Scientist: What surface does this minibinder cover on its target, a bacterial peptidase M23 domain-containing protein? Here are the sequences.

Target: MLHYPYIAYSDRVNIHPLFKGLKGDPFFVDMSPSSPYFHDIDVRDQQDFQRKLDAAMDGRHMWGVSAYMENRELLLGSTPQFSGEKRFFHLGLDVILPKGTPVHAPLAAVVAESGYEAGDGNYGGYVLLRHESPHFTPFYTLYGHLAKGNLPAAGQHIEAGAPFAQLGDFHENGYWFYHVHFQVLTEAGVDMGFTLKGDCTAAQLTQIDHWCPSPLPLFKK

Starting binder: MTKLEVIYFLEVILLKYQLSDKADEEAVKEAEKFVESYRSSGEDIEFEDFKKLLEEFEENGVIIDYEAIEKDEVPELDVSKLKEKKQ

Predicted starting complex, target first:
């Protein structure tokens, strides 16, 4: 029985892209304290943030991405739910694409949870998928900042490669720029309460693979 | 360099390669396996030893832009600040 991430290296598992038709190198968005992008950006003004991302990508990149384990204290340090708990280390892969872009399941799944996490800086529309197969130990994928309408219901089956949600607009995505937050969770990660936690504390990083391993092996172009 | 800093840089380098138009699927798989092995059994290392790890990435076929790496400040993980003398 294979465990994540080793399932991604197996010839017995066919992983589908989350997004159809990605072209070219992405814009690599550095959101760390060393970032050249955040010196003059007010990250609490989402429209300005979106305009600056659009300008940086216009004519050069179709899409953007930001990294797993990135220190986001500069970005998150003024938002109470992150600063109060000192959760600054990114647990997912952010994929920057327009609002309304469909998201496809990387593997067959059952919807474990879906809903709407209201509040500035929160997930907005979200879906938690549980992936099961005779070939691997079950694990979860989380998708945040989605449009809140027409989310699949808990218990619904989603075929591998099928669209199940869309990227949300400002008012439904937790008041963020347009992207999906894509995160992998083990069963232990769900049990520890990481379903709606896209960032962790510095102390948690030493065991983070046990709870929220790198999503990169599951991300296909 | 702490183990976590090493893993973070390897993940970023792999991310940039894997998502580029230059990526070779076999090179990505081997590099991913290397990072996972390092998560399991790696230790804190000196920066000179980190450069040797990057050579191993290239042996797996990963294309690394060393000029960009040398120009960029190493992203600081709060784990390193937490391990410094805050007590």
């Amino acid at each position: 029985m294979l465990h994540y991430p080793y399932i991604a290296y197996s010839d017995r598992v066919n992983i589908h892209p989350l997004f159809k038709g990605l072209k070219g190198d992405p814009f690599f968005v550095d959101m760390s304290p060393s970032s050249p992008y955040f010196h003059d950006i007010d990250v609490r003004d989402q429209q300005d943030f979106q305009r600056k991302l659009d300008a940086a990508m216009d004519g050069r990149h179709m899409w953007g991405v930001s990294a797993y384990m990135e220190n986001r204290e500069l970005l998150l340090g003024s938002t109470p739910q992150f600063s109060g708990e000192k959760r600054f280390f990114h647990l997912g892969l952010d994929v920057i694409l327009p609002k309304g872009t469909p998201v496809h399941a990387p593997l067959a799944a059952v919807v474990a949870e879906s809903g709407y996490e209201a509040g500035d800086g929160n997930y907005g529309g979200y879906v938690l998928l549980r992936h099961e197969s005779p070939h691997f130990t079950p694990f979860y994928t989380l998708y945040g900042h989605l449009a809140k309408g027409n989310l699949p219901a808990a218990g619904q089956h989603i075929e591998a490669g099928a669209p199940f949600a869309q990227l949300g607009d400002f008012h439904e995505n937790g008041y963020w720029f347009y992207h999906v937050h894509f995160q992998v969770l083990t069963e232990a990660g769900v049990d520890m309460g990481f379903t709606l936690k896209g960032d962790c504390t510095a102390a948690q990083l030493t065991q983070i693979d046990h709870w929220c391993p790198s999503p990169l092996p599951l991300f296909k172009k | 360099m702490t183990k976590l800093e090493v893993i973070y840089f390897l993940e970023v380098i792999l991310l940039k390669y894997q998502l580029s138009d230059k990526a070779d699927e076999e090179a990505v798989k081997e590099a991913e396996k290397f990072v996972e092995s390092y998560r399991s059994s790696g230790e804190d290392i000196e920066f000179e030893d980190f450069k040797k790890l990057l050579e191993e990435f290239e042996e797996n076929g990963v294309i690394i832009d060393y000029e960009a790496i040398e120009k960029d400040e190493v992203p600081e993980l709060d784990v390193s600040k937490l391990k410094e003398k805050k007590q």

Colleague: It covers a largely hydrophobic patch with polar and charged edges, mainly using its first two helices. All structures and binding effects here are computed estimates, untested by experiment. Each step is compared with the baseline, the best design so far.

Scientist: Binder loop residue Asp21 touches target Gly24, makes a backbone hydrogen bond to the like-charged Asp25, and forms a salt bridge with Lys221. Does Asp21Arg improve the fit?

Colleague: No, predicted binding is about unchanged. The binder shifts, and arginine keeps the Gly24 contact but loses the hydrogen bond and salt bridge. It may simply trade repulsion from Asp25 for repulsion from Lys221.

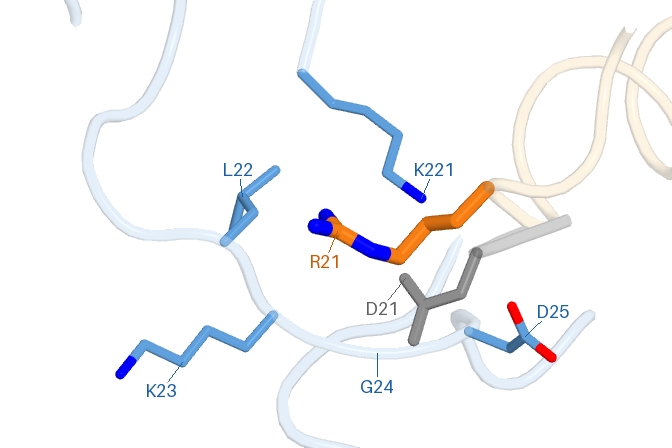
Asp21Arg, with the old side chain gray, the new one orange, and target residues including Asp25 and Lys221 blue. Throughout, dashed lines are the polar contacts of just the one model drawn; a bond that most other predictions lack is treated as absent in the text.

Scientist: Arg39, in the binder's second helix, rests against target Asp209. What is the net effect of Arg39Lys?

Colleague: A predicted gain in binding, making this the baseline. Lysine keeps the contact and adds a salt bridge to Asp209. Both residues are positive, so the shorter lysine probably places its charge better.

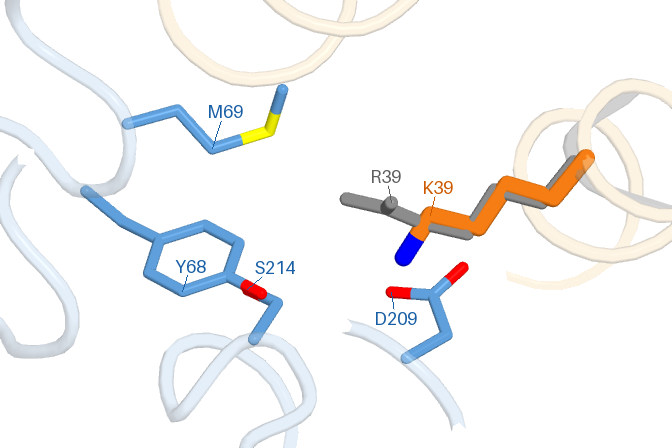
Arg39Lys with target Tyr68, Met69, Asp209 and Ser214.

Scientist: Gln18, in the binder's first helix, touches target Leu216 and hydrogen-bonds to the backbones of Leu216 and Phe219. Gain, loss or no change from Gln18Ile?

Colleague: No real change is predicted. Isoleucine still touches Leu216 but cannot make those bonds. The binder shifts, and contacts gained along the helix may offset those lost.

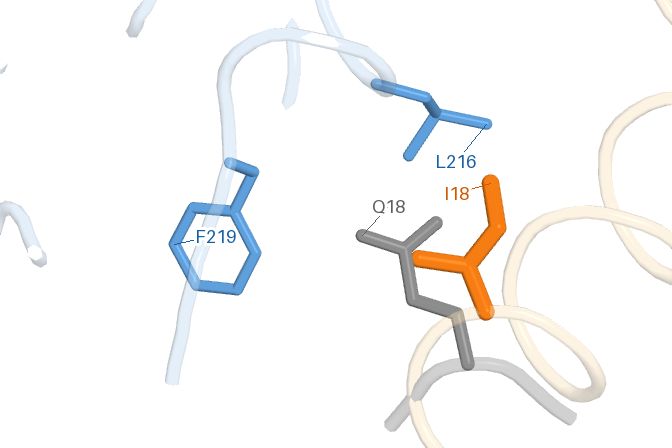
Gln18Ile with target Leu216 and Phe219.

Scientist: Leu4, early in that helix, lies against target Leu205 and Thr206. What is the effect of Leu4Ala?

Colleague: Neutral, by prediction, so leucine stays. Alanine retains only Leu205, while binder Glu11 picks up target Tyr68. Bulk seems dispensable here.

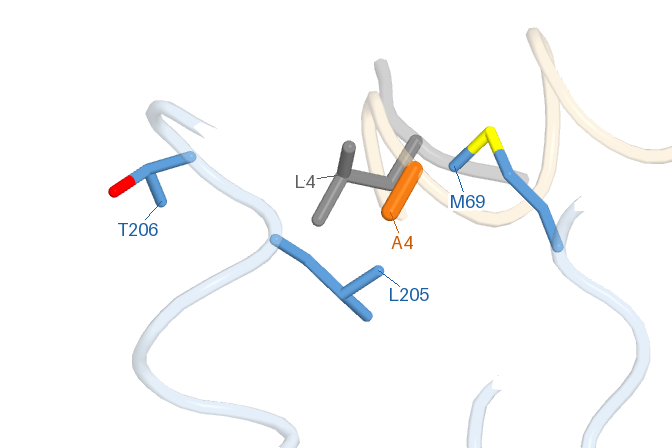
Leu4Ala with target Met69, Leu205 and Thr206.

Scientist: Binder Gln18 still has its hydrogen bonds to the target backbone. Tell me plainly whether Gln18Ala helps or harms.

Colleague: It helps predicted binding and joins the baseline. Alanine touches target Leu216, which binder Leu19 now reaches too, although the glutamine's bonds go, as does binder Glu11's bond to target Ser214. Since isoleucine brought no gain, a small, helix-favoring residue may let this stretch settle better.

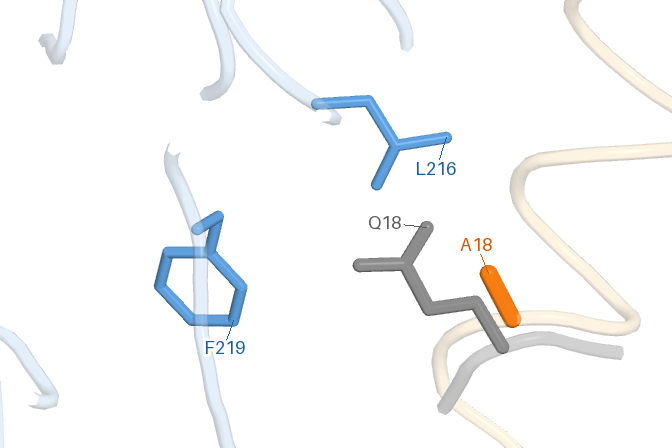
Gln18Ala with target Leu216 and Phe219.

Scientist: Glu73, in a binder loop, has no lasting contact with the target. Is the Glu73Lys variant a stronger binder or a weaker one?

Colleague: Neither; it is expected to bind about equally, so the baseline stands. Lysine only grazes target Ser34, probably too lightly to matter.

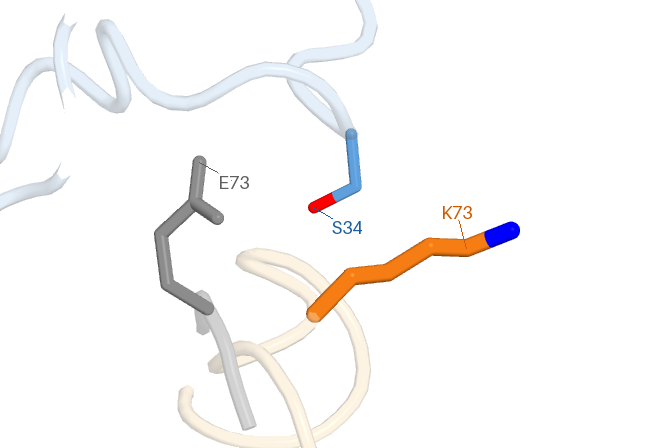
Glu73Lys near target Ser34, with the old binder laid onto the new pose.

Scientist: In the binder's first helix, Leu15 contacts target Phe28, Ala67, Leu93 and Leu216, and binder Lys16 also touches Phe28. Binder Leu19 sits among target Pro26, Trp63, Val65, Leu216 and Phe219. Do Leu15Gln, Lys16Met and Leu19Gln together improve the fit?

Colleague: No, predicted binding is far worse, and the binder cannot be placed reliably. Polar amides probably suit this hydrophobic patch poorly, since burying them costs their hydrogen bonds to water. No single mutation can be blamed, though.

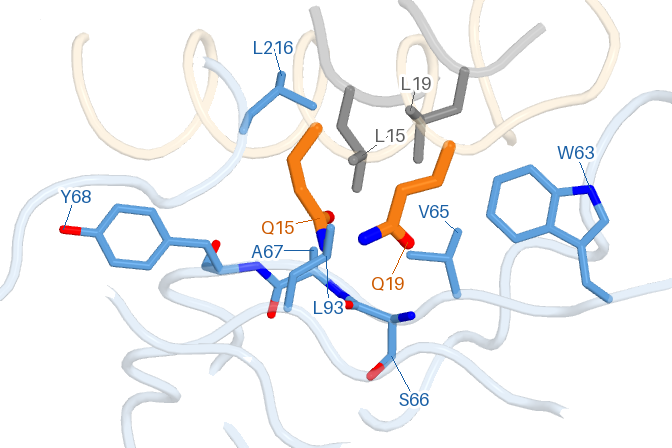
Leu19Gln and Leu15Gln laid onto the earlier pose, with target residues including Trp63, Val65, Leu93 and Leu216.

Scientist: Ser40, in the binder's second helix, makes no consistent target contact. What is the net effect of Ser40Glu?

Colleague: Essentially none is predicted. Glutamate just brushes target Tyr6, apparently too peripheral to contribute.

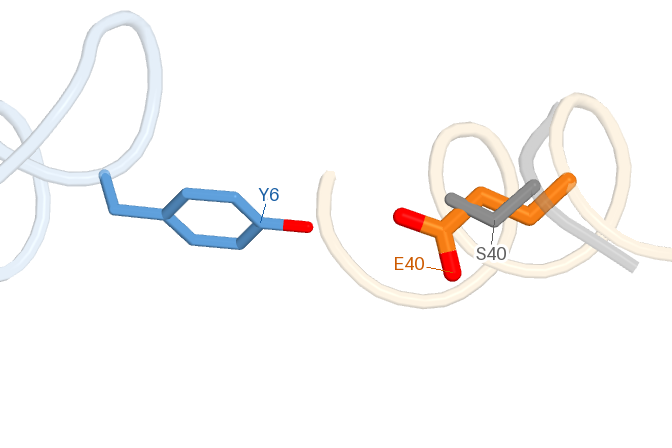
Ser40Glu with target Tyr6.

Scientist: In the binder's loops, Ser20 skims target Asp25 and Lys221, while binder Asp72 and Glu73 have no regular target partner. Gain, loss or no change from Ser20Asn, Asp72Gly and Glu73Lys together?

Colleague: A predicted gain, and all three enter the baseline. Asn20 hydrogen-bonds to target Asp25, Lys73 settles against target Ser34, and Gly72 stays off the interface. Binder Glu11 regains its bond to target Ser214, and binder Val74 meets target Asp30. Glycine's flexibility might help the loop approach. Glu73Lys alone was neutral, but the credit cannot be divided further.

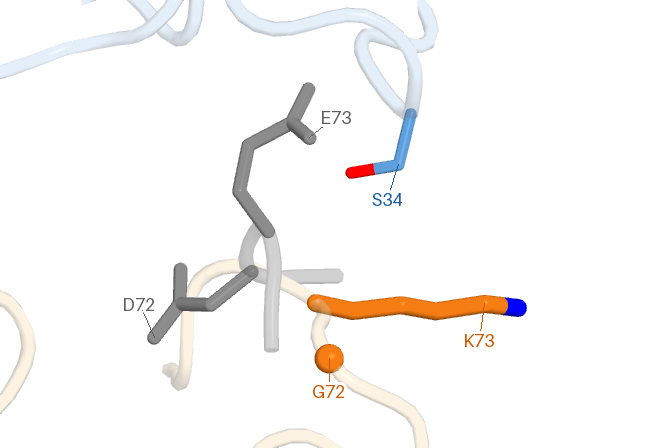
Glu73Lys and Asp72Gly with target Ser34, the old binder laid onto the new pose.

Scientist: Binder Tyr8, in the first helix, touches target Met69; Glu32, in the second, touches target Tyr9 and Pro217; and loop residue Val74 touches target Asp30. What is the effect of combining Tyr8Trp, Glu32Leu and Val74Leu?

Colleague: Negative, by prediction. Those contacts persist, with Trp8 adding target Glu70 and Leu32 adding target Leu216. However, binder Leu19 loses target Phe28 and Leu216. The added contacts may come at the expense of central packing, though which mutation is responsible is unclear.

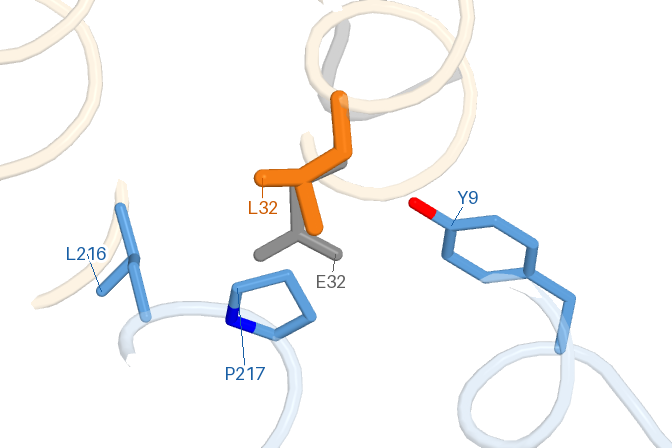
Glu32Leu with target Tyr9, Leu216 and Pro217.

Scientist: Binder Leu15 occupies the hydrophobic patch, Lys16 leans on target Phe28, and second-helix Glu36 touches target Pro5. Plainly, do Leu15Met, Lys16Met and Glu36Met help or harm?

Colleague: Together they harm predicted binding. Met15 exchanges target Leu216 for Val65, while the other methionines keep their predecessors' partners. Some contacts appear elsewhere, but binder Glu11 loses its bond to target Ser214, and binder Leu19 loses target Phe28. Flexible methionine may seat the helix less well than branched leucine, but that mutation is not isolated.

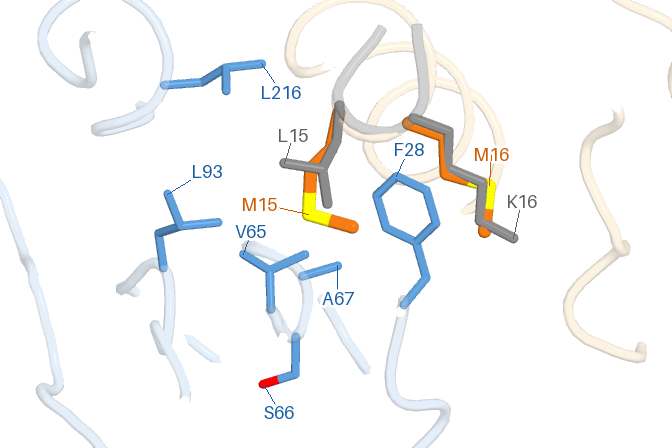
Leu15Met and Lys16Met with target residues including Phe28, Val65 and Leu216.

Scientist: Along the binder's first helix, Val12 grazes target Ala67, Lys16 touches target Phe28, and Leu19 nestles in the hydrophobic patch, its backbone bonded to target Lys221. Do Val12Arg, Lys16Gly and Leu19Pro make a stronger binder or a weaker one?

Colleague: A far weaker one is predicted, with no dependable bound arrangement. Glycine and proline both tend to destabilize helices, and arginine brings bulk and charge beside a nonpolar surface. Any of these could contribute.

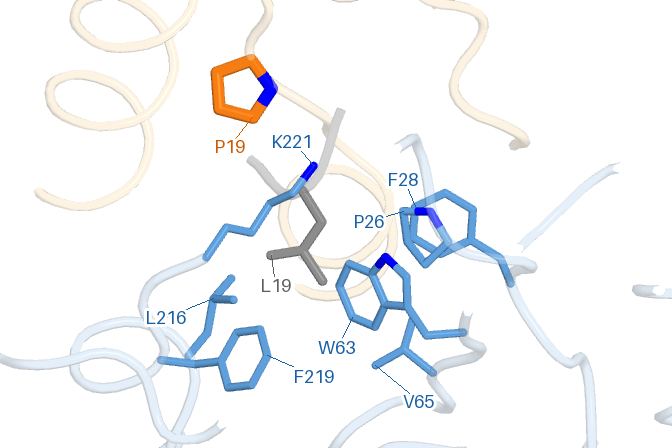
Leu19Pro laid onto the earlier pose, with target residues including Pro26, Trp63, Val65 and Phe219.

Scientist: Binder Leu15 sits in that same patch, Ala18 now only brushes target Leu216, and Lys39 pairs with target Asp209. Do Leu15Tyr, Ala18Gly and Lys39Glu improve complementarity?

Colleague: No, modeled binding worsens greatly. Tyr15 keeps leucine's partners and adds target Val65, Gly18 loses contact, and Glu39 touches target Leu2 with the salt bridge gone. The binder shifts, and its Leu4 and Ile7 lose contacts. Crowding by tyrosine, a looser helix and repulsion from Asp209 are all plausible causes.

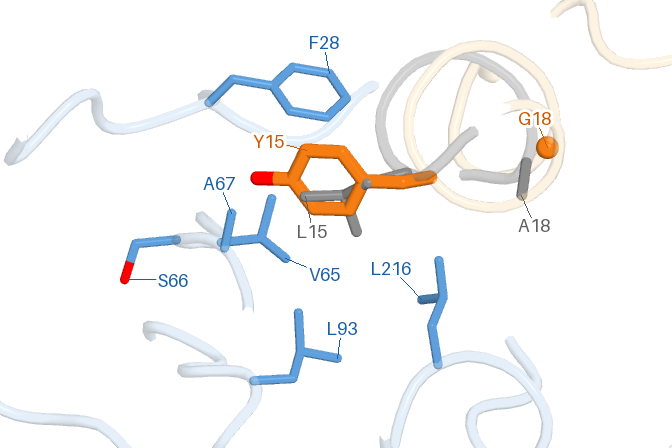
Leu15Tyr and Ala18Gly with target residues including Phe28, Val65, Leu93 and Leu216.

Scientist: Binder loop residue Asn20 hydrogen-bonds to target Asp25. What is the net effect of Asn20Asp?

Colleague: No net effect is predicted, so asparagine stays. Aspartate loses the bond and puts like charges close together, while binder Leu15 and Leu19 adjust their packing. The contacts don't explain this tolerance, but the bond appears dispensable.

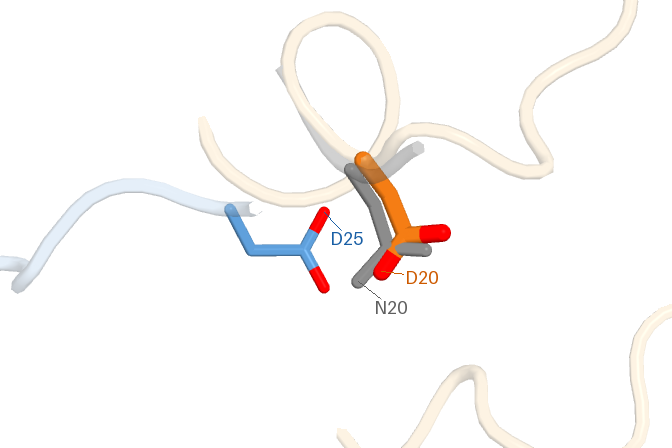
Asn20Asp with target Asp25.

Scientist: Lys71, in the binder's fourth helix, has no persistent target contact. Gain, loss or no change from Lys71Glu?

Colleague: No appreciable change in predicted binding. Glutamate also stays clear of the target, which probably explains why reversing the charge matters little.

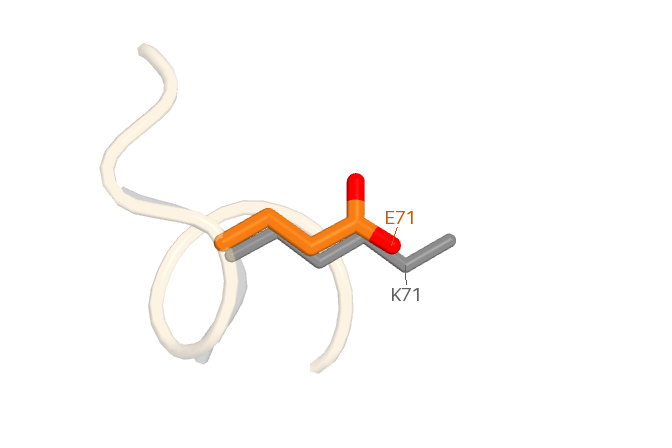
Lys71Glu, with no target residue close enough to be drawn.

Scientist: Which design ranks best overall?

Colleague: The one carrying Gln18Ala, Ser20Asn, Arg39Lys, Asp72Gly and Glu73Lys. It is predicted to bind far better than the start, with a confidently modeled interface.

Final binder: MTKLEVIYFLEVILLKYALNDKADEEAVKEAEKFVESYKSSGEDIEFEDFKKLLEEFEENGVIIDYEAIEKGKVPELDVSKLKEKKQ

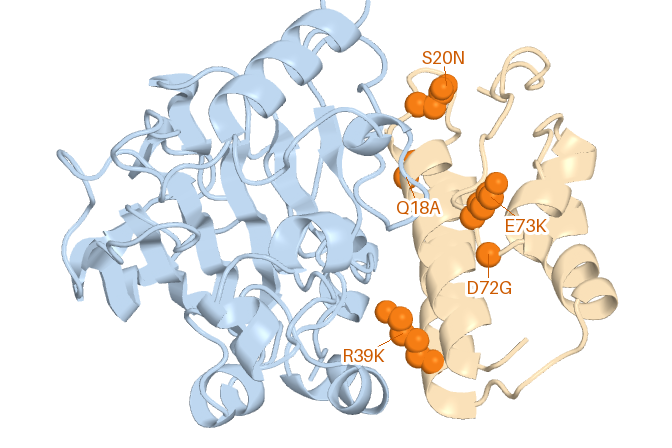
The final complex, with the target pale blue, the binder pale orange, and side chains that differ from the start as orange spheres.

Scientist: So what does this target want from a binder?

Colleague: The predictions favor an intact first helix presenting Leu15 and Leu19 to the hydrophobic surface around target Phe28, Trp63, Val65 and Leu216, although those leucines change only alongside other residues. Single mutations support a small alanine at binder position 18 and a lysine at 39 facing target Asp209. Binder Asn20, Gly72 and Lys73 are favored as a group, while positions 4, 21, 40 and 71 tolerate the substitutions tried.

The predictions disfavor combinations that put polar or bulkier residues in place of the central leucines, glycine or proline in the first helix, or negative charge opposite target Asp209. Extra hydrophobic contacts also look unhelpful when they disturb the packing of binder Leu19.